# Tuning a minibinder against acyl carrier protein AcpXL

The target, bacterial acyl carrier protein AcpXL: MNVNEVYPKVSEIIADVLVIDQDDVTVDKSLIMDLGAESIDFLDLVFQLEKEFKIKIPRGQLEKNARGDLAEDEFEKGGALTERGLAALKSYLSEVPAERFKTNMKVNEIPMLFTVETFCKLVVSALQEQQAVEALA

The starting binder, 65 residues long: NRERRERRYERAIEQFFQRLDEMEEEIARIEDPEERERAIREYNDFREYYGRIVYLELRRRRRRQ

Predicted complex (target, then binder):
């Protein structure tokens, strides 16, 4: 599956979780900045996505994915991203315009970057991982 | 809008407690001490992260009823 294939259901779920019009849920929209999501809404969102697609998305998975192979102190120090951490984050969130990233970005600011496309990519990635597990069974 | 926000919080509160129950059940099934300790840390992290918001909202609703 790809982003275009999951987008209809992901956008429907986001609209339901945030109680907004699905027409407003386009791939470029930031959940927090554009659609009014708050931190607790991500809990409900992730849970609904897990049920719909039969996948697992642990808390902080997007941040963990962005960190990749970097050690924690290579990614952030004192709650702020390092230069390597920011570069890794930009690479992972390739769908997010570069001008939205700050040079002194805090770790707690990362969720403000997440777009509808970010969650579509997360679902696609989780489905691909589940498909690999099932092939081994 | 206040009604939409209240409905969002209501659902999120339900998911919070449901997830706690699921994590507790998973922890109860773990026999390996190191794996169980990691699962307990994840449980505590989840509970602390969302719990402050959820419990404050529940307190607010109780006082306004």

The site on the target is largely helical. It mixes acidic residues (Asp16, Glu38, Asp41, Asp44, Glu50) with nonpolar ones (Val17, Leu18, Val19, Ile40, Phe42, Leu43, Phe47), and a loop contributes Arg59. The binder meets it with two helices. All structures and outcomes here are computed, and none has been confirmed by experiment.

## Candidate 1: Y9H

Tyr9, in the binder's first helix, hydrogen-bonds to target Glu38 and rests against Ile40. With Y9H on the binder, predicted affinity rises sharply over the starting design, making this the current lead.

His9 keeps the Ile40 contact but hydrogen-bonds to target Asp41 instead. Binder Arg5 also leaves Glu38 for target Leu18, Val19 and the Gly36 backbone. The smaller ring may let the helix settle more closely.

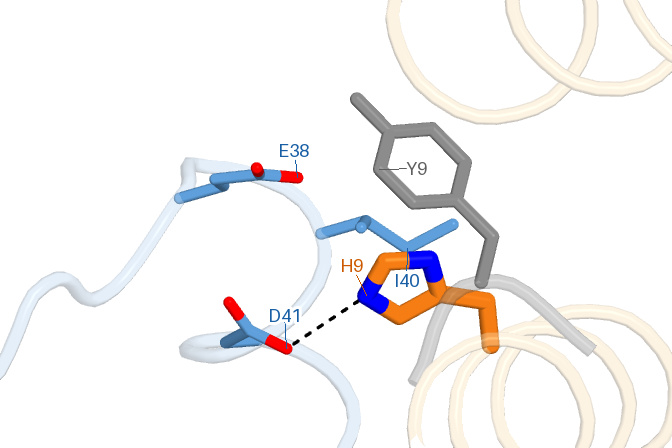
Y9H with target Glu38, Ile40 and Asp41, showing the old side chain in gray, the new one in orange and target residues in blue. Here and below, any dashes link polar atoms that lie close in one sampled model; the discussion ignores those that don't recur across predictions.

## Candidate 2: Y49H

Tyr49, in the binder's second helix, lies against target Arg59. After Y49H, the binder likely binds as before, and the lead stands.

His49 keeps that contact and adds a hydrogen bond to Arg59. A solvent-exposed bond may gain little, since water offers the same.

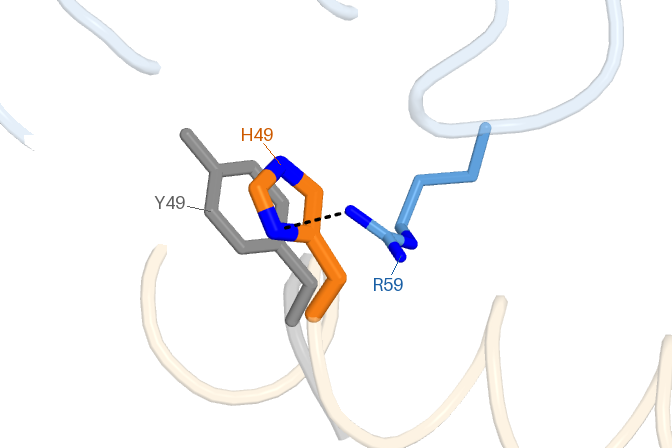
Y49H beside target Arg59.

## Candidate 3: R5E

Binder Arg5 touches target Leu18 and Val19, hydrogen-bonds to the Gly36 backbone and forms a salt bridge with Asp41. Carrying R5E, the binder is predicted to attach far less firmly, so the change is dropped.

Glu5 loses these contacts and sits near target Glu38, while binder His9 loses its bond to Asp41. Repulsion from this acidic patch is a likely cause.

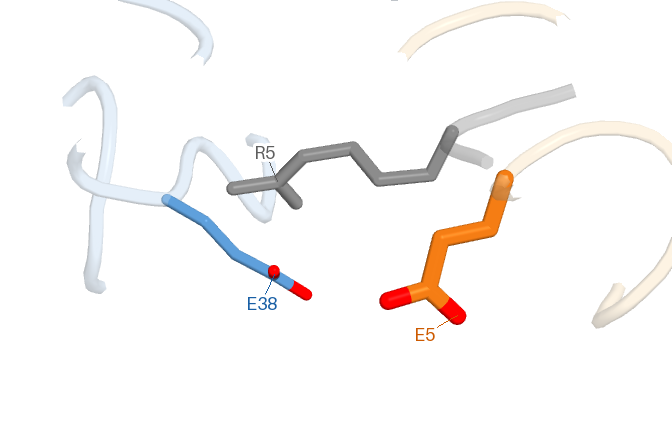
R5E near target Glu38, with the old binder laid onto the new pose.

## Candidate 4: R4A+A12T

In the first helix, binder Arg4 touches target Val19, and binder Ala12 touches target Asp44. With R4A+A12T, the modelled complex seems more tightly bound, and both changes enter the lead.

Ala4 still reaches Val19. Thr12 contacts target Ile40, Leu43 and Asp44, and hydrogen-bonds to Asp44. Its methyl and hydroxyl plausibly suit this border between nonpolar and acidic surface, though neither change is tested alone.

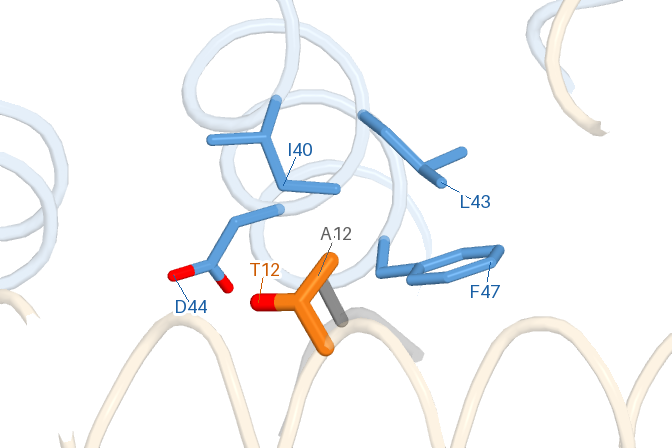
A12T among target Ile40, Leu43, Asp44 and Phe47.

## Candidate 5: R2K+Y50V

Binder Arg2 pairs with target Glu38, while binder Tyr50, in the second helix, leans on target Leu43 and Arg59. Introduced together, R2K+Y50V greatly impairs predicted binding and is set aside.

Neither new residue keeps a steady hold, and binder Asp45 loses its salt bridge to Arg59. Valine may be too short to replace the ring, but the two effects cannot be separated here.

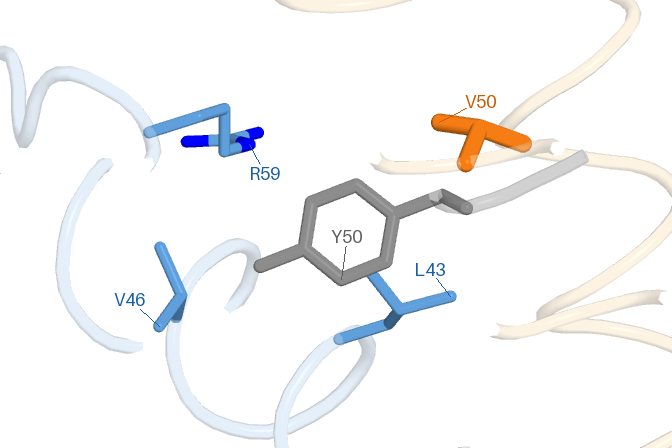
Y50V with target Leu43, Val46 and Arg59.

## Candidate 6: F16L

Phe16, in the binder's first helix, sits against target Leu43. The F16L variant has much lower predicted affinity, so Phe16 stays.

Leu16 touches both Leu43 and Phe47 on the target, yet binder Thr12 loses Ile40 and binder Arg8 loses its bond to the Asp16 backbone. The phenyl ring's shape may help seat the whole helix.

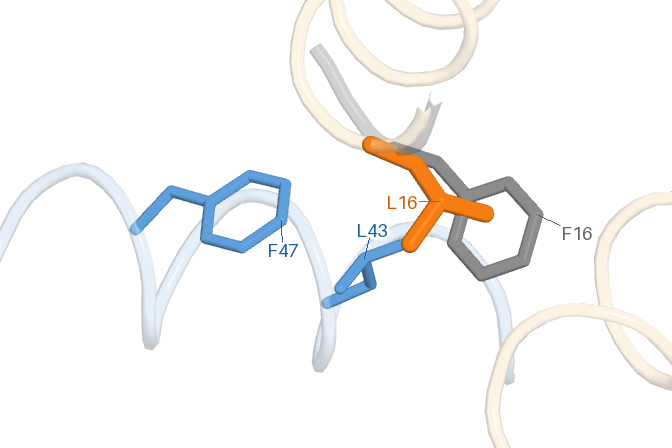
F16L beside target Leu43 and Phe47.

## Candidate 7: Y49H

Y49H returns, now on a lead containing Ala4 and Thr12, where binder Tyr49 still meets target Arg59. The binder again likely binds as before, and tyrosine is retained.

His49 lies against Arg59, this time without a hydrogen bond. Either ring seems an adequate partner for the flat guanidinium group.

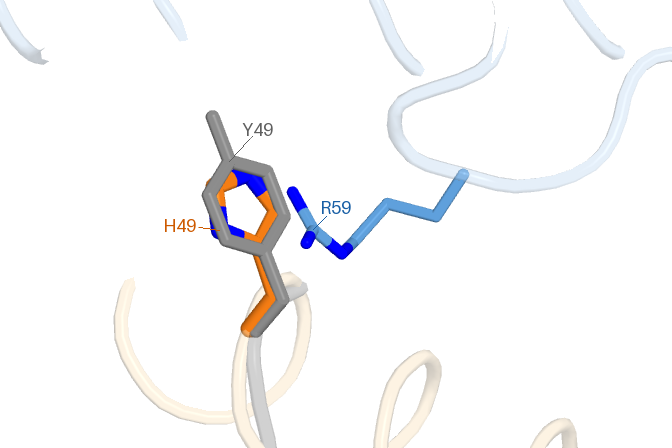
Y49H next to target Arg59.

## Candidate 8: R2I

Arg2, at the binder's N-terminal end, forms a salt bridge with target Glu38. Carrying R2I, the binder is expected to attach about as firmly, leaving the lead unchanged.

Ile2 makes no lasting contact with the target. The lost salt bridge, at the edge of the interface, apparently contributes little.

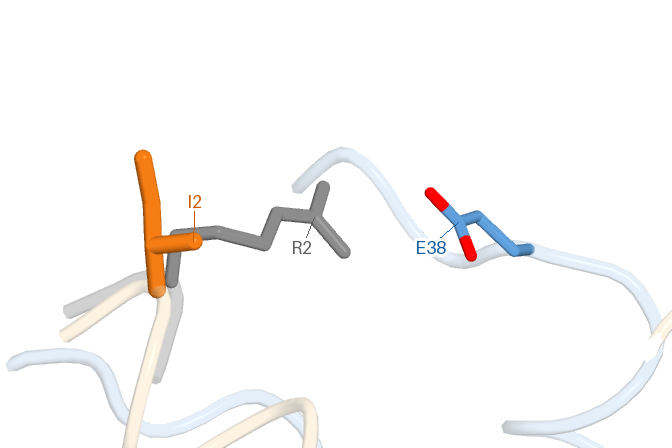
R2I near target Glu38.

## Candidate 9: I13V

Binder Ile13, in the first helix, only grazes target Ile40. With I13V, the modelled complex seems just as tightly bound, and the change is not adopted.

The shorter Val13 falls out of steady contact, suggesting that this light touch is dispensable.

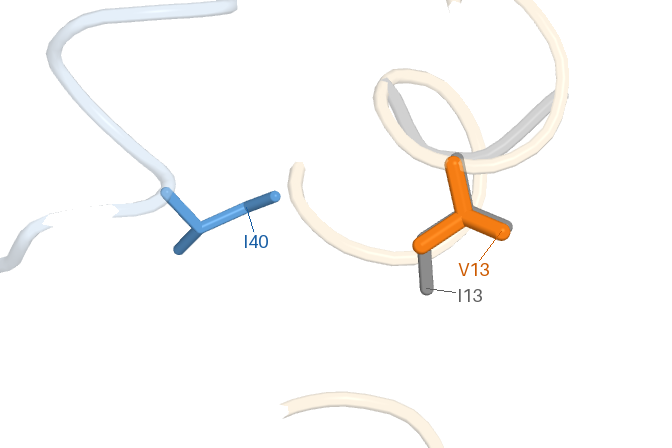
I13V near target Ile40.

## Candidate 10: R8Q+R19Y

Binder Arg8 contacts target Asp16, Val17 and Val19, bonds to the Asp16 backbone and pairs with Asp44. Binder Arg19 lies on target Phe47 and pairs with Glu50, though it is also near the like-charged Lys56. R8Q+R19Y severely weakens predicted binding and is discarded.

Gln8 merely brushes the target, and Tyr19 keeps only Phe47. The links from binder Thr12 and Asp45 to the target also weaken. Removing two positive charges from an acidic site probably hurts, though each change's share is unknown.

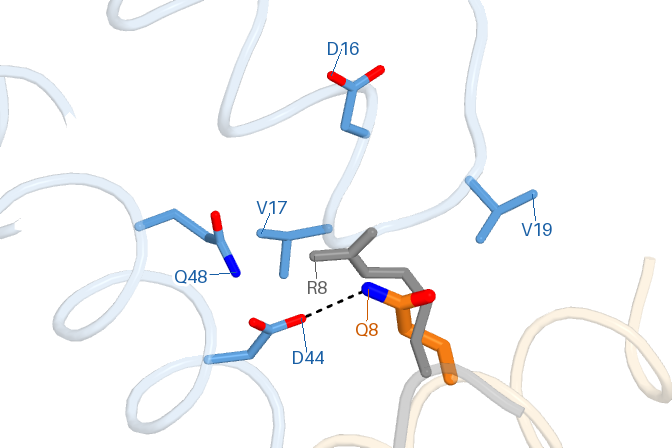
R8Q with target Asp16, Val17, Val19, Asp44 and Gln48.

## Candidate 11: Q15L

Gln15, in the binder's first helix, rests on target Phe47. The Q15L variant roughly matches the lead in predicted affinity and does not replace it.

Leu15 makes the same contact. Both side chains seem able to cover this part of the ring, with no gain from extra hydrophobicity.

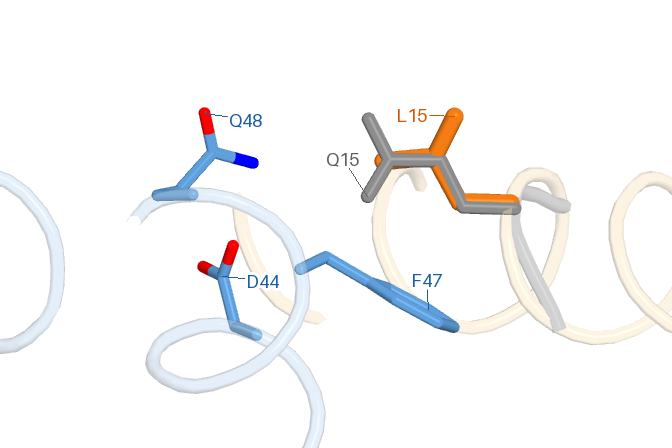
Q15L with target Asp44, Phe47 and Gln48.

## Candidate 12: Y50W

Binder Tyr50 spans target Leu43 and Arg59. After Y50W, the binder is predicted to bind more tightly, and this becomes the current lead.

Trp50 keeps both partners and also reaches target Phe42. The larger indole probably buries more nonpolar surface, consistent with the short valine losing contact here.

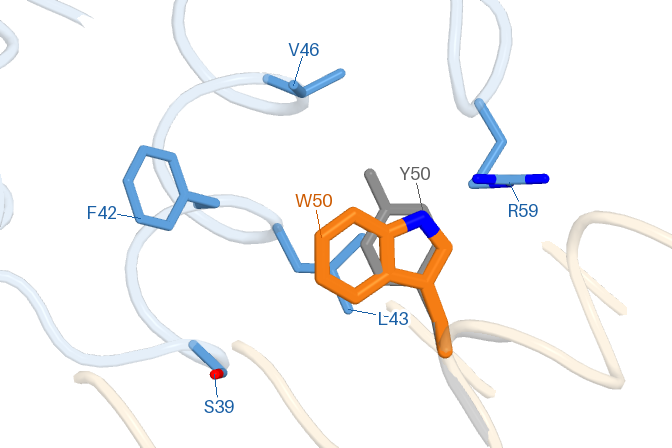
Y50W among target Ser39, Phe42, Leu43, Val46 and Arg59.

## Candidate 13: I13P

In the current lead, binder Ile13 touches target Ile40. Carrying I13P, the binder is expected to attach much less firmly, so isoleucine remains.

Pro13 loses the contact, and binder Arg2, Arg8 and Thr12 each lose a polar link to the target. Since valine is tolerated here, the likely problem is the backbone: proline lacks an amide hydrogen and distorts helices.

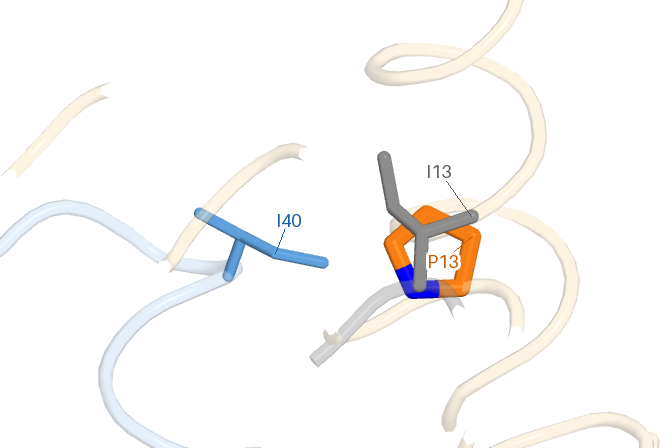
I13P near target Ile40.

## Candidate 14: R19M

Binder Arg19 lies along target Phe47 and forms a salt bridge with Glu50. With R19M, the modelled complex seems more loosely bound, and the lead holds.

Met19 preserves the Phe47 contact but cannot pair with Glu50. With no other contact lost, the charge appears to matter.

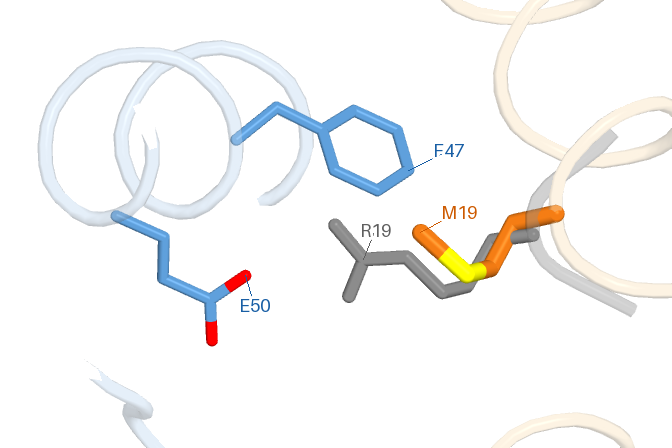
R19M beside target Phe47 and Glu50.

## Candidate 15: T12R+Y49N

Binder Thr12 nestles among target Ile40, Leu43 and Asp44, while binder Tyr49 meets target Arg59. T12R+Y49N strongly impairs predicted binding and is not kept.

The binder can no longer be placed reliably, so contacts cannot explain the result. Arginine may crowd the space at 12, and asparagine removes the ring at 49, but neither is isolated.

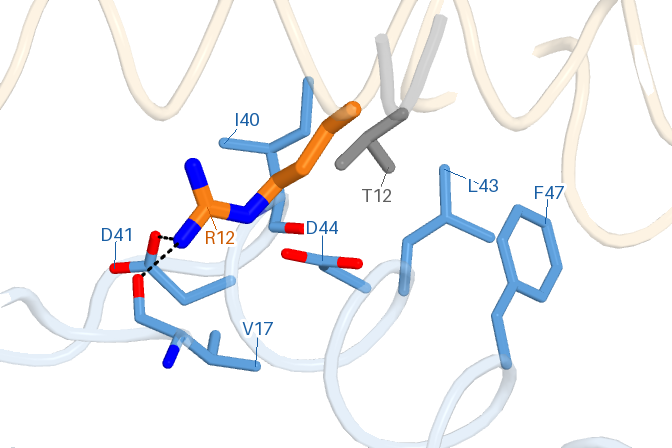
T12R with target Val17, Ile40, Asp41, Leu43, Asp44 and Phe47.

## Candidate 16: Y49Q

Binder Tyr49 rests against target Arg59, as does binder Asp45. The Y49Q variant has lower predicted affinity, so Tyr49 stays.

Gln49 still touches Arg59, but Asp45 loses its salt bridge and binder Phe46 loses target Leu43. A ring at 49, whether tyrosine or histidine, may steady this part of the interface better than a flexible amide.

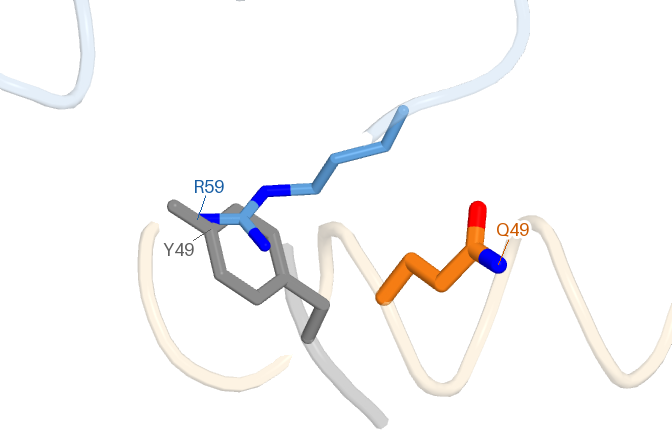
Y49Q beside target Arg59.

## Candidate 17: T12F+F16W

Binder Thr12 contacts target Ile40, Leu43 and Asp44, hydrogen-bonding to the last, and binder Phe16 touches Leu43 a turn away. After T12F+F16W, the binder likely binds far more loosely, and the pair is dropped.

Phe12 adds target Phe47 but cannot hydrogen-bond to Asp44, and Trp16 has no stable contact. Binder Arg8 loses target Asp16, and binder Arg19 loses Glu50. Together, the bulkier rings may displace the helix.

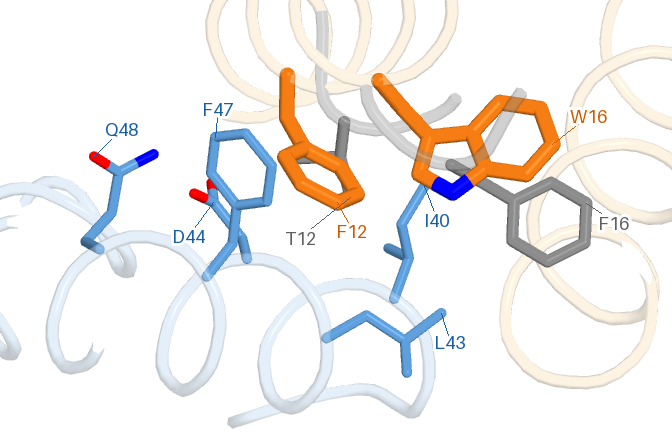
T12F+F16W with target Ile40, Leu43, Asp44, Phe47 and Gln48.

## The resulting design

The best design carries R4A+Y9H+A12T+Y50W. It has a confidently modelled interface and is predicted to bind much more tightly than the start.

Its sequence: NREARERRHERTIEQFFQRLDEMEEEIARIEDPEERERAIREYNDFREYWGRIVYLELRRRRRRQ

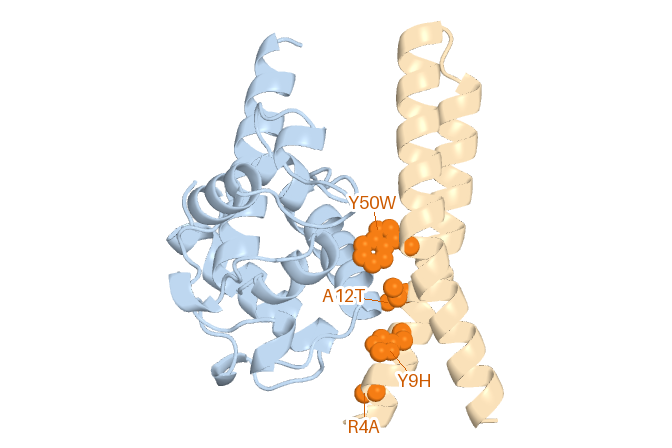
The final complex, with the target in pale blue, the binder in pale orange and side chains that differ from the start as orange spheres.

## What this target wants

The predictions favor a positively charged first helix facing the target's acids. Binder Arg5 pairs with Asp41 and Arg19 with Glu50, while Arg8 pairs with Asp44 but is never changed alone. They also favor compact polar residues beside target Ile40: histidine at binder position 9 and, alongside Ala4, threonine at 12.

Around target Leu43 and Arg59, the predictions favor aromatic binder residues: phenylalanine at 16, tyrosine or histidine at 49, and tryptophan at 50. Positions 2, 13 and 15 tolerate the aliphatic replacements tried.

They disfavor an acid at binder position 5, proline at 13, leucine at 16, loss of charge at 19 and glutamine at 49. Bulky residues at 12 and a small one at 50 also look risky, though that evidence comes only from paired changes.